# Nanobody variants against a class IV aminotransferase

A surface that mixes greasy side chains with charged ones poses a double problem: a binder has to cover the hydrophobic groups while leaving each nearby charge either water or a suitable partner. This site on the class IV aminotransferase of Ornithobacterium rhinotracheale was such a surface, built from helices and loops. The structures and the effects of every mutation were computed predictions, not measurements.

Target sequence: MINFNGNIIQSAEAQLDLSNDFFQNGLIITEKLLVASHKILFAEQHYFNLMAAMRMSRIEIPLSFTPEFFENQINQLLEEFVQENLGVRFDILYHKNKINFVVRAQEISQLYRFEDYAMDLYRESFVSNTFFDRINFLSPVDHILGIYCQENDFSDLLLQNDKKELARSLKGSIFVIKGTTISTPSIEDGAKSSVLRNKILDTAKKLPEFDEVQEGGVFPFAVTKADEAFVAIDGQGIVSLKGFKKTKFSNEYTQSIVNQLFGI

Starting nanobody: QLQLVESGGGLVQPGGSLRLSCEASGFTFSDLFLGWYRQAPGKQRELVAFININGKTLYADSVKGRFTISRDNAKNTVYLQMNSLRPEDTAIYYCAAFSYTPPRKGIYWGKGTPVTVSS

Residues were numbered sequentially along each chain, not by an antibody scheme. Of the nanobody's three binding loops, CDR1 initially set Asp31 against target Arg55 and Phe33 against target Ile61. CDR2 gathered around target Glu60 and Leu63, while CDR3 lay along the helix bearing target Tyr47 and Phe48. Each design was made from the running best, at first the starting nanobody.

Design 1. The variant carrying N52W in CDR2 and I107M in CDR3 was predicted to associate far less readily than the running best. Binder Asn52 had hydrogen-bonded to target Glu60 and rested against Leu63, while binder Ile107 had touched target Phe48. The variant could not be placed reliably, so its contacts were unknown. Tryptophan may have been too bulky, but the two mutations could not be judged separately, and neither was kept.

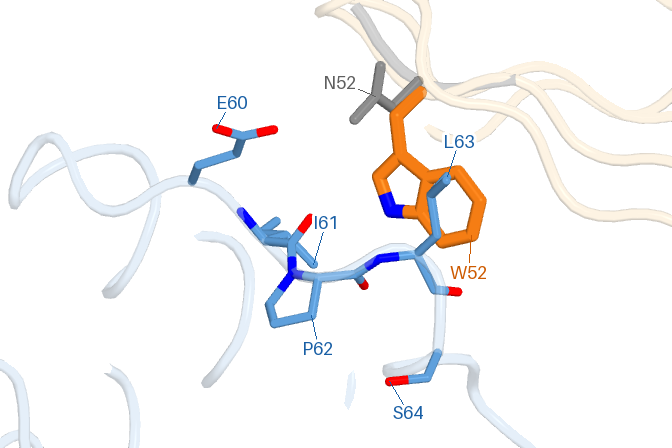
N52W overlaid on the earlier design's pose, with the old side chain gray, the new one orange, and target Glu60 through Ser64 blue. The close-ups each come from a single predicted structure, whose polar contacts are dashed; the text follows the consensus of the predictions, so the two can differ.

Design 2. N54E in CDR2 with T101D in CDR3 probably made a better binder, according to the prediction. Binder Thr101 had lacked a steady partner, whereas Asp101 formed a salt bridge with target Arg55. Binder Asn54 had only grazed target Glu60; Glu54 put a like charge near it, and binder Asn52 lost its hydrogen bond there. The new salt bridge plausibly outweighed these costs, although it was not tested alone. Both mutations were carried forward.

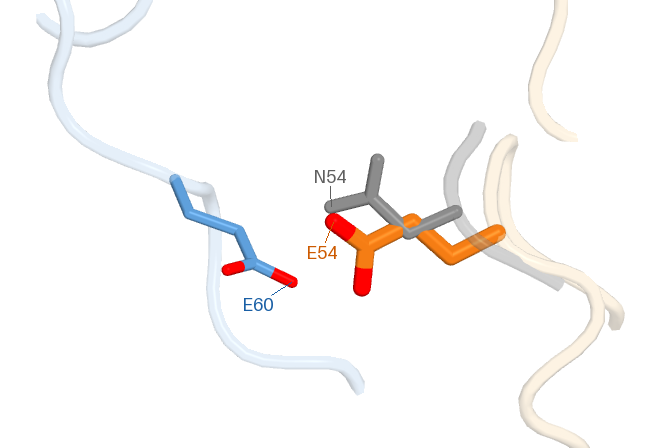
N54E beside target Glu60.

Design 3. Predicted binding with N52V and I107T worsened sharply. In the running best, binder Asn52 lay against target Leu63, and binder Ile107 against target Glu44 and Phe48. No dependable complex emerged for the variant. Valine removed a polar amide and threonine offered less hydrophobic surface, and either could have mattered.

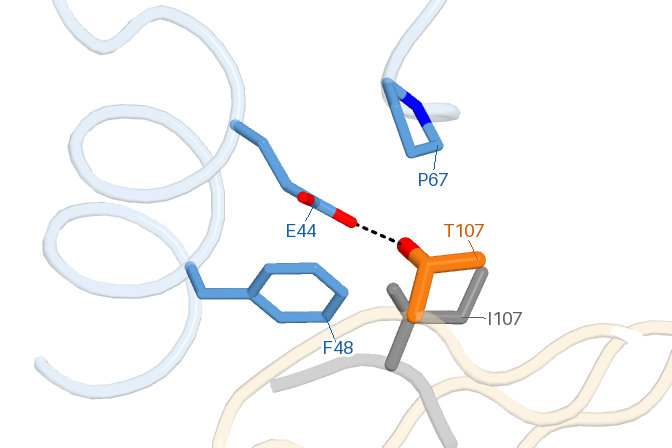
I107T with target Glu44, Phe48 and Pro67.

Design 4. The N52Q and I107Y variant was expected to associate much less readily than the running best. Its placement was too uncertain to show what became of the contacts with target Leu63, Glu44 and Phe48. Glutamine kept the amide but lengthened its reach, and tyrosine added a large ring. A need for asparagine's exact shape would fit all the Asn52 replacements, but each came with a mutation at binder position 107.

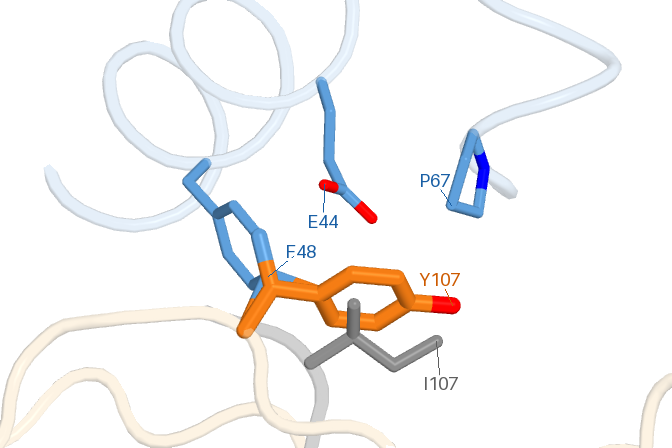
I107Y with target Glu44, Phe48 and Pro67.

Design 5. S99L in CDR3 was modelled as a probable improvement in binding. Serine and leucine alike only brushed target Phe48, so direct contact did not explain the gain. Nearby, binder Pro102 gained contact with target Ala52, and binder Lys105 exchanged its hydrogen bond to target Asn49 for simple packing. Leucine may have adjusted how the loop sat. The mutation joined the running best.

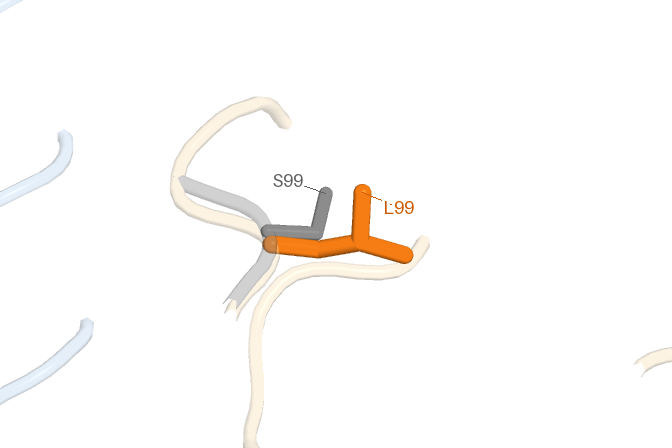
S99L, with no target residue close enough to be drawn.

Design 6. Computed binding with G106D in CDR3 fell steeply. Binder Gly106 had scarcely reached target Phe48, and the aspartate variant had no trustworthy placement. Glycine takes little room and permits backbone angles that other residues resist, so aspartate may have distorted the loop or brought in an unwelcome charge.

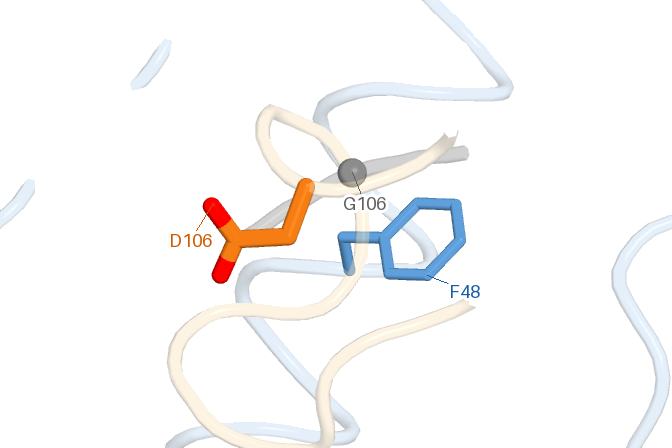
G106D overlaid on the earlier design's pose, beside target Phe48.

Design 7. The K105P variant was predicted to associate less readily than the running best. Binder Lys105 had lain against target Phe48, Asn49 and Ala52, and proline kept Phe48 and Ala52 but lost Asn49. Binder Pro102 also shifted from target Ala52 to Met56, and binder Phe50 picked up target Thr66. Proline's short reach or rigid backbone may have cost more than those new contacts returned, and lysine stayed.

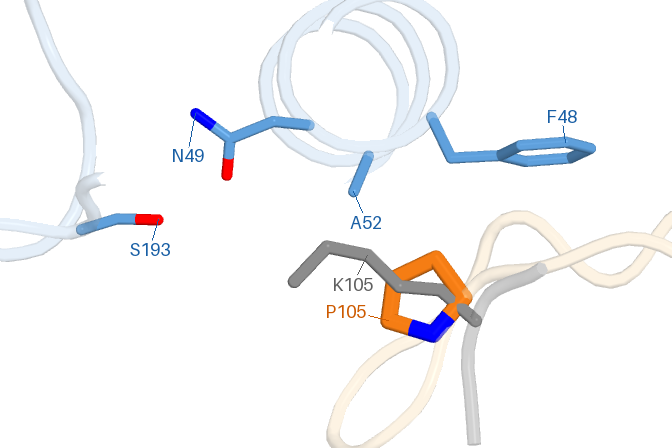
K105P with target Phe48, Asn49, Ala52 and Ser193.

Design 8. F98G with D101W, both in CDR3, gave what was expected to be a far worse binder. Binder Phe98 had covered target Phe48 and Pro67, and binder Asp101 had paired with target Arg55. The mutations removed an aromatic ring and a complementary charge together, and with no reliable structure their shares of the loss remained unknown.

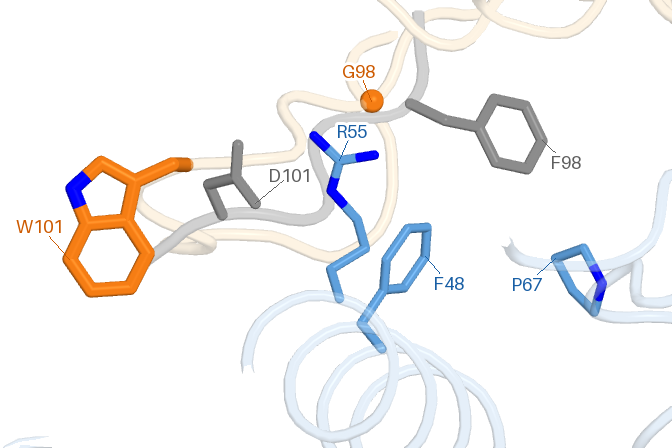
F98G and D101W overlaid on the earlier design's pose, with target Phe48, Arg55 and Pro67.

Design 9. Modelled binding with Y100T in CDR3 worsened greatly. Binder Tyr100 had hydrogen-bonded to target Tyr47 and nestled among Tyr47, Phe48, Met51, Arg55 and Ile61. With threonine, no convincing arrangement was found. Threonine also carries a hydroxyl, but presumably could neither reach as far nor fill the ring's space. Because the mutation came alone, the loss could be assigned to this position.

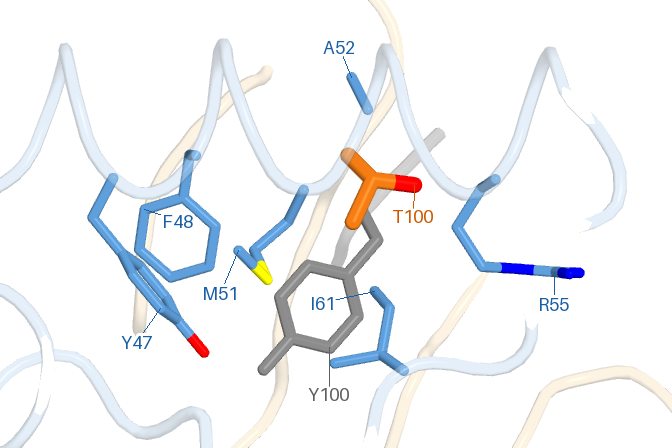
Y100T among target Tyr47, Phe48, Met51, Ala52, Arg55 and Ile61.

Design 10. The I107R variant was predicted to associate more readily than the running best. Binder Arg107 retained isoleucine's contacts with target Glu44 and Phe48, reached Pro67, and formed salt bridges with Glu44 and Glu68. Binder Lys105 also regained its hydrogen bond to target Asn49. Arginine seemed to suit this mixed patch, offering a hydrocarbon stem to the rings and a positive tip to the acids. It was carried forward.

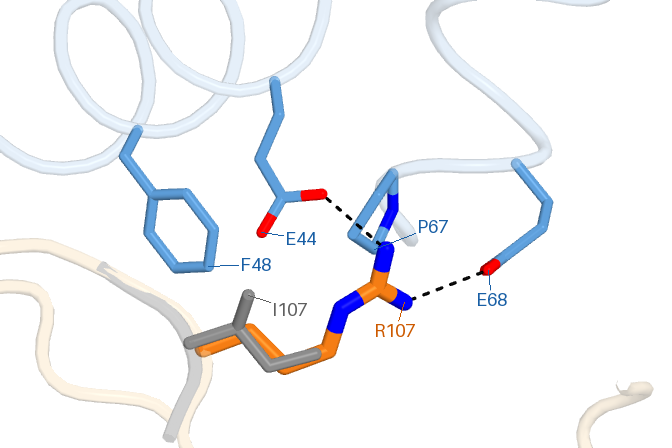
I107R with target Glu44, Phe48, Pro67 and Glu68.

Design 11. G106H probably made a worse binder, by prediction. Like glycine, histidine only skimmed target Phe48, and binder Lys105 even gained a hydrogen bond to target Ser193, so the contacts did not account for the decline. Together with G106D, this suggested that the loop needed glycine's small size or flexibility.

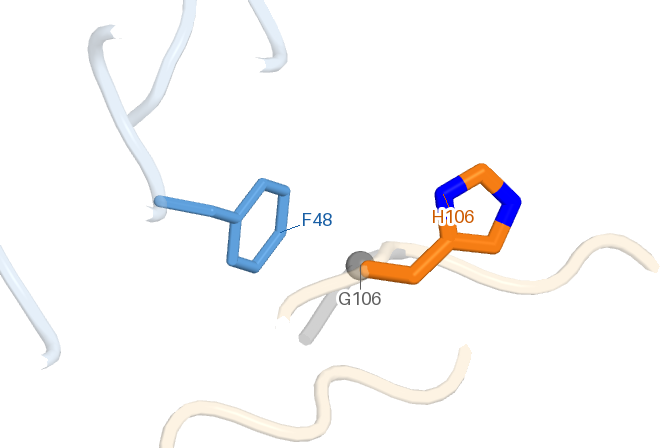
G106H beside target Phe48.

Design 12. Predicted binding with D101T and R107I, which restored two starting residues, worsened by a wide margin. Binder Thr101 lost the salt bridge to target Arg55. Binder Ile107 still touched target Glu44 and Phe48, but gave up Pro67 and the salt bridges to Glu44 and Glu68. Renewed contact between binder Phe33 and target Ile61 did not compensate. The result supported the joint value of the charged residues, and both stayed.

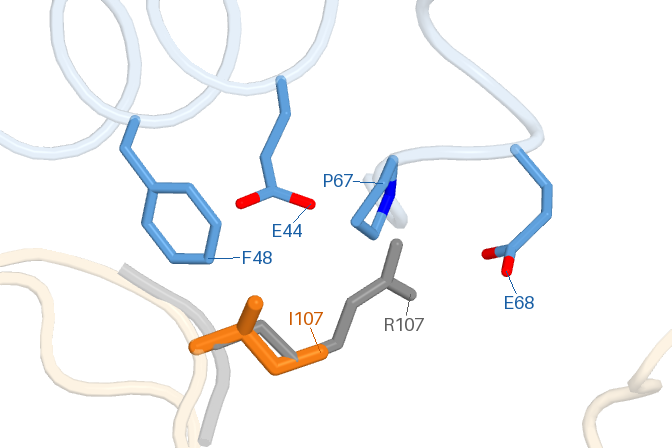
R107I with target Glu44, Phe48, Pro67 and Glu68.

Design 13. The L58P variant, altered in CDR2, was computed to associate less readily than the running best. Proline still met target Leu63, as leucine had, but binder Phe50 lost its own contact with that residue. Proline lacks a backbone amide hydrogen and may have disturbed the local structure enough to move a neighbour.

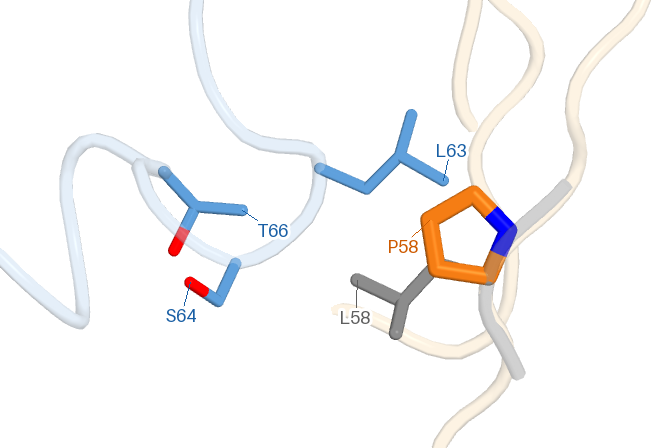
L58P with target Leu63, Ser64 and Thr66.

Design 14. Y100V with G106W was modelled as a much poorer binder. No credible complex was available for inspection. Valine lacked the ring and hydroxyl that binder Tyr100 had presented to target Tyr47 and its neighbours, while tryptophan put bulk where glycine had sat near target Phe48. Single mutations at both positions had already fared poorly, so either could have contributed.

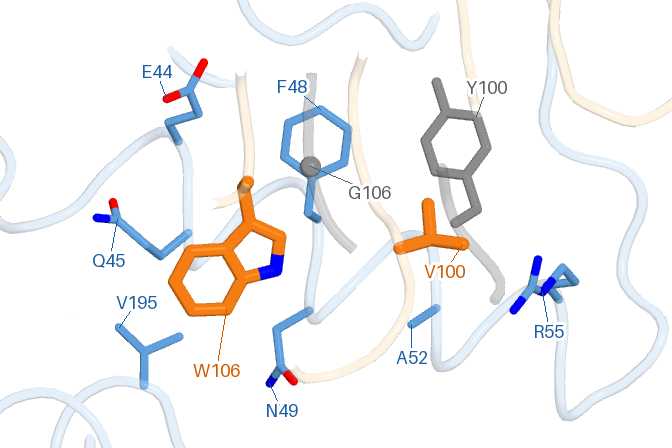
Y100V and G106W with target residues including Glu44, Phe48, Asn49, Ala52 and Arg55.

Design 15. Predicted binding with E54N and K56R in CDR2 held about level. Binder Asn54 removed the like charge near target Glu60, and binder Arg56 added a salt bridge to Glu60 while keeping lysine's contact with target Leu63. The tidier charge pairing brought no clear gain, perhaps because water screened this part of the site. The running best was unchanged.

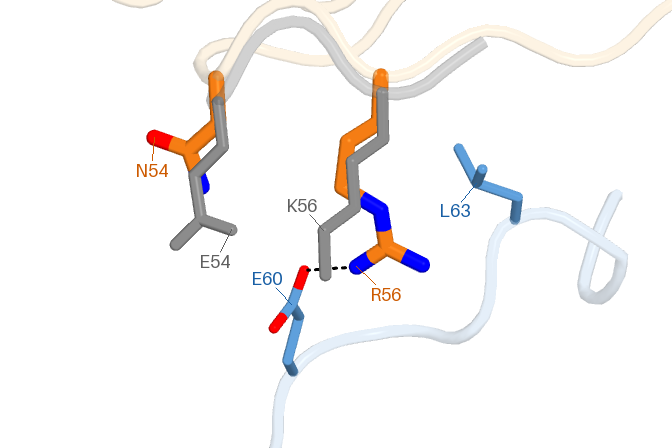
E54N and K56R with target Glu60 and Leu63.

Design 16. The K56Y and T57W variant was expected to associate less readily than the running best. Binder Tyr56 leaned on target Leu63 as lysine had, and binder Trp57, like threonine, hardly touched it. The larger rings found no new partners, and the contacts left the decline unexplained. Neither mutation was kept.

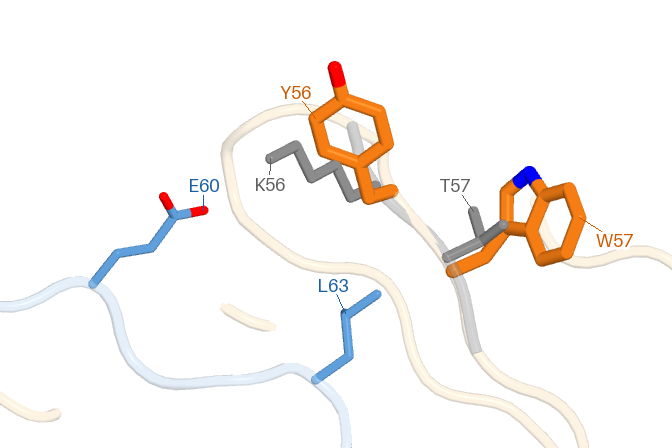
K56Y and T57W with target Glu60 and Leu63.

The overall best was design 10, which carried N54E, S99L, T101D and I107R. Its predicted binding was far better than that of the starting nanobody, with moderate confidence in the modelled interface.

Final nanobody: QLQLVESGGGLVQPGGSLRLSCEASGFTFSDLFLGWYRQAPGKQRELVAFINIEGKTLYADSVKGRFTISRDNAKNTVYLQMNSLRPEDTAIYYCAAFLYDPPRKGRYWGKGTPVTVSS

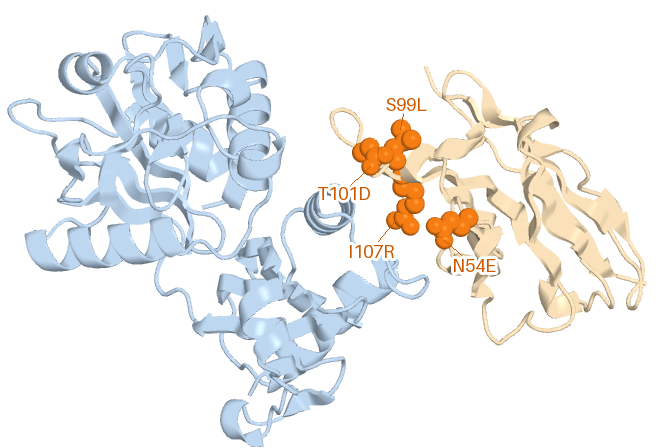
The whole final complex, with the target pale blue, the binder pale orange, and the side chains that differ from the start as orange spheres.

The predictions favored a binder whose CDR3 set aromatic rings between complementary charges. Binder Tyr100 engaged target Tyr47 and its neighbours, and binder Phe98 covered target Phe48 and Pro67. Around them, the favored designs offered aspartate at 101 to target Arg55 and arginine at 107 to target Glu44 and Glu68. Leucine at 99, lysine at 105 and glycine at 106 were also preferred, perhaps partly for loop shape. Binder Phe50, Asn52, Lys56 and Leu58 enclosed target Leu63, while framework Tyr37 and Leu47 met target Glu68 and Thr66, respectively.

The predictions disfavored a small side chain at binder position 100, replacement of Gly106, and proline at 58 or 105. They also cautioned against replacing Asn52 or Phe98, or adding rings at 56 and 57, although that evidence came only from paired mutations. Charge matching appeared to matter little near target Glu60, and more at target Arg55, Glu44 and Glu68.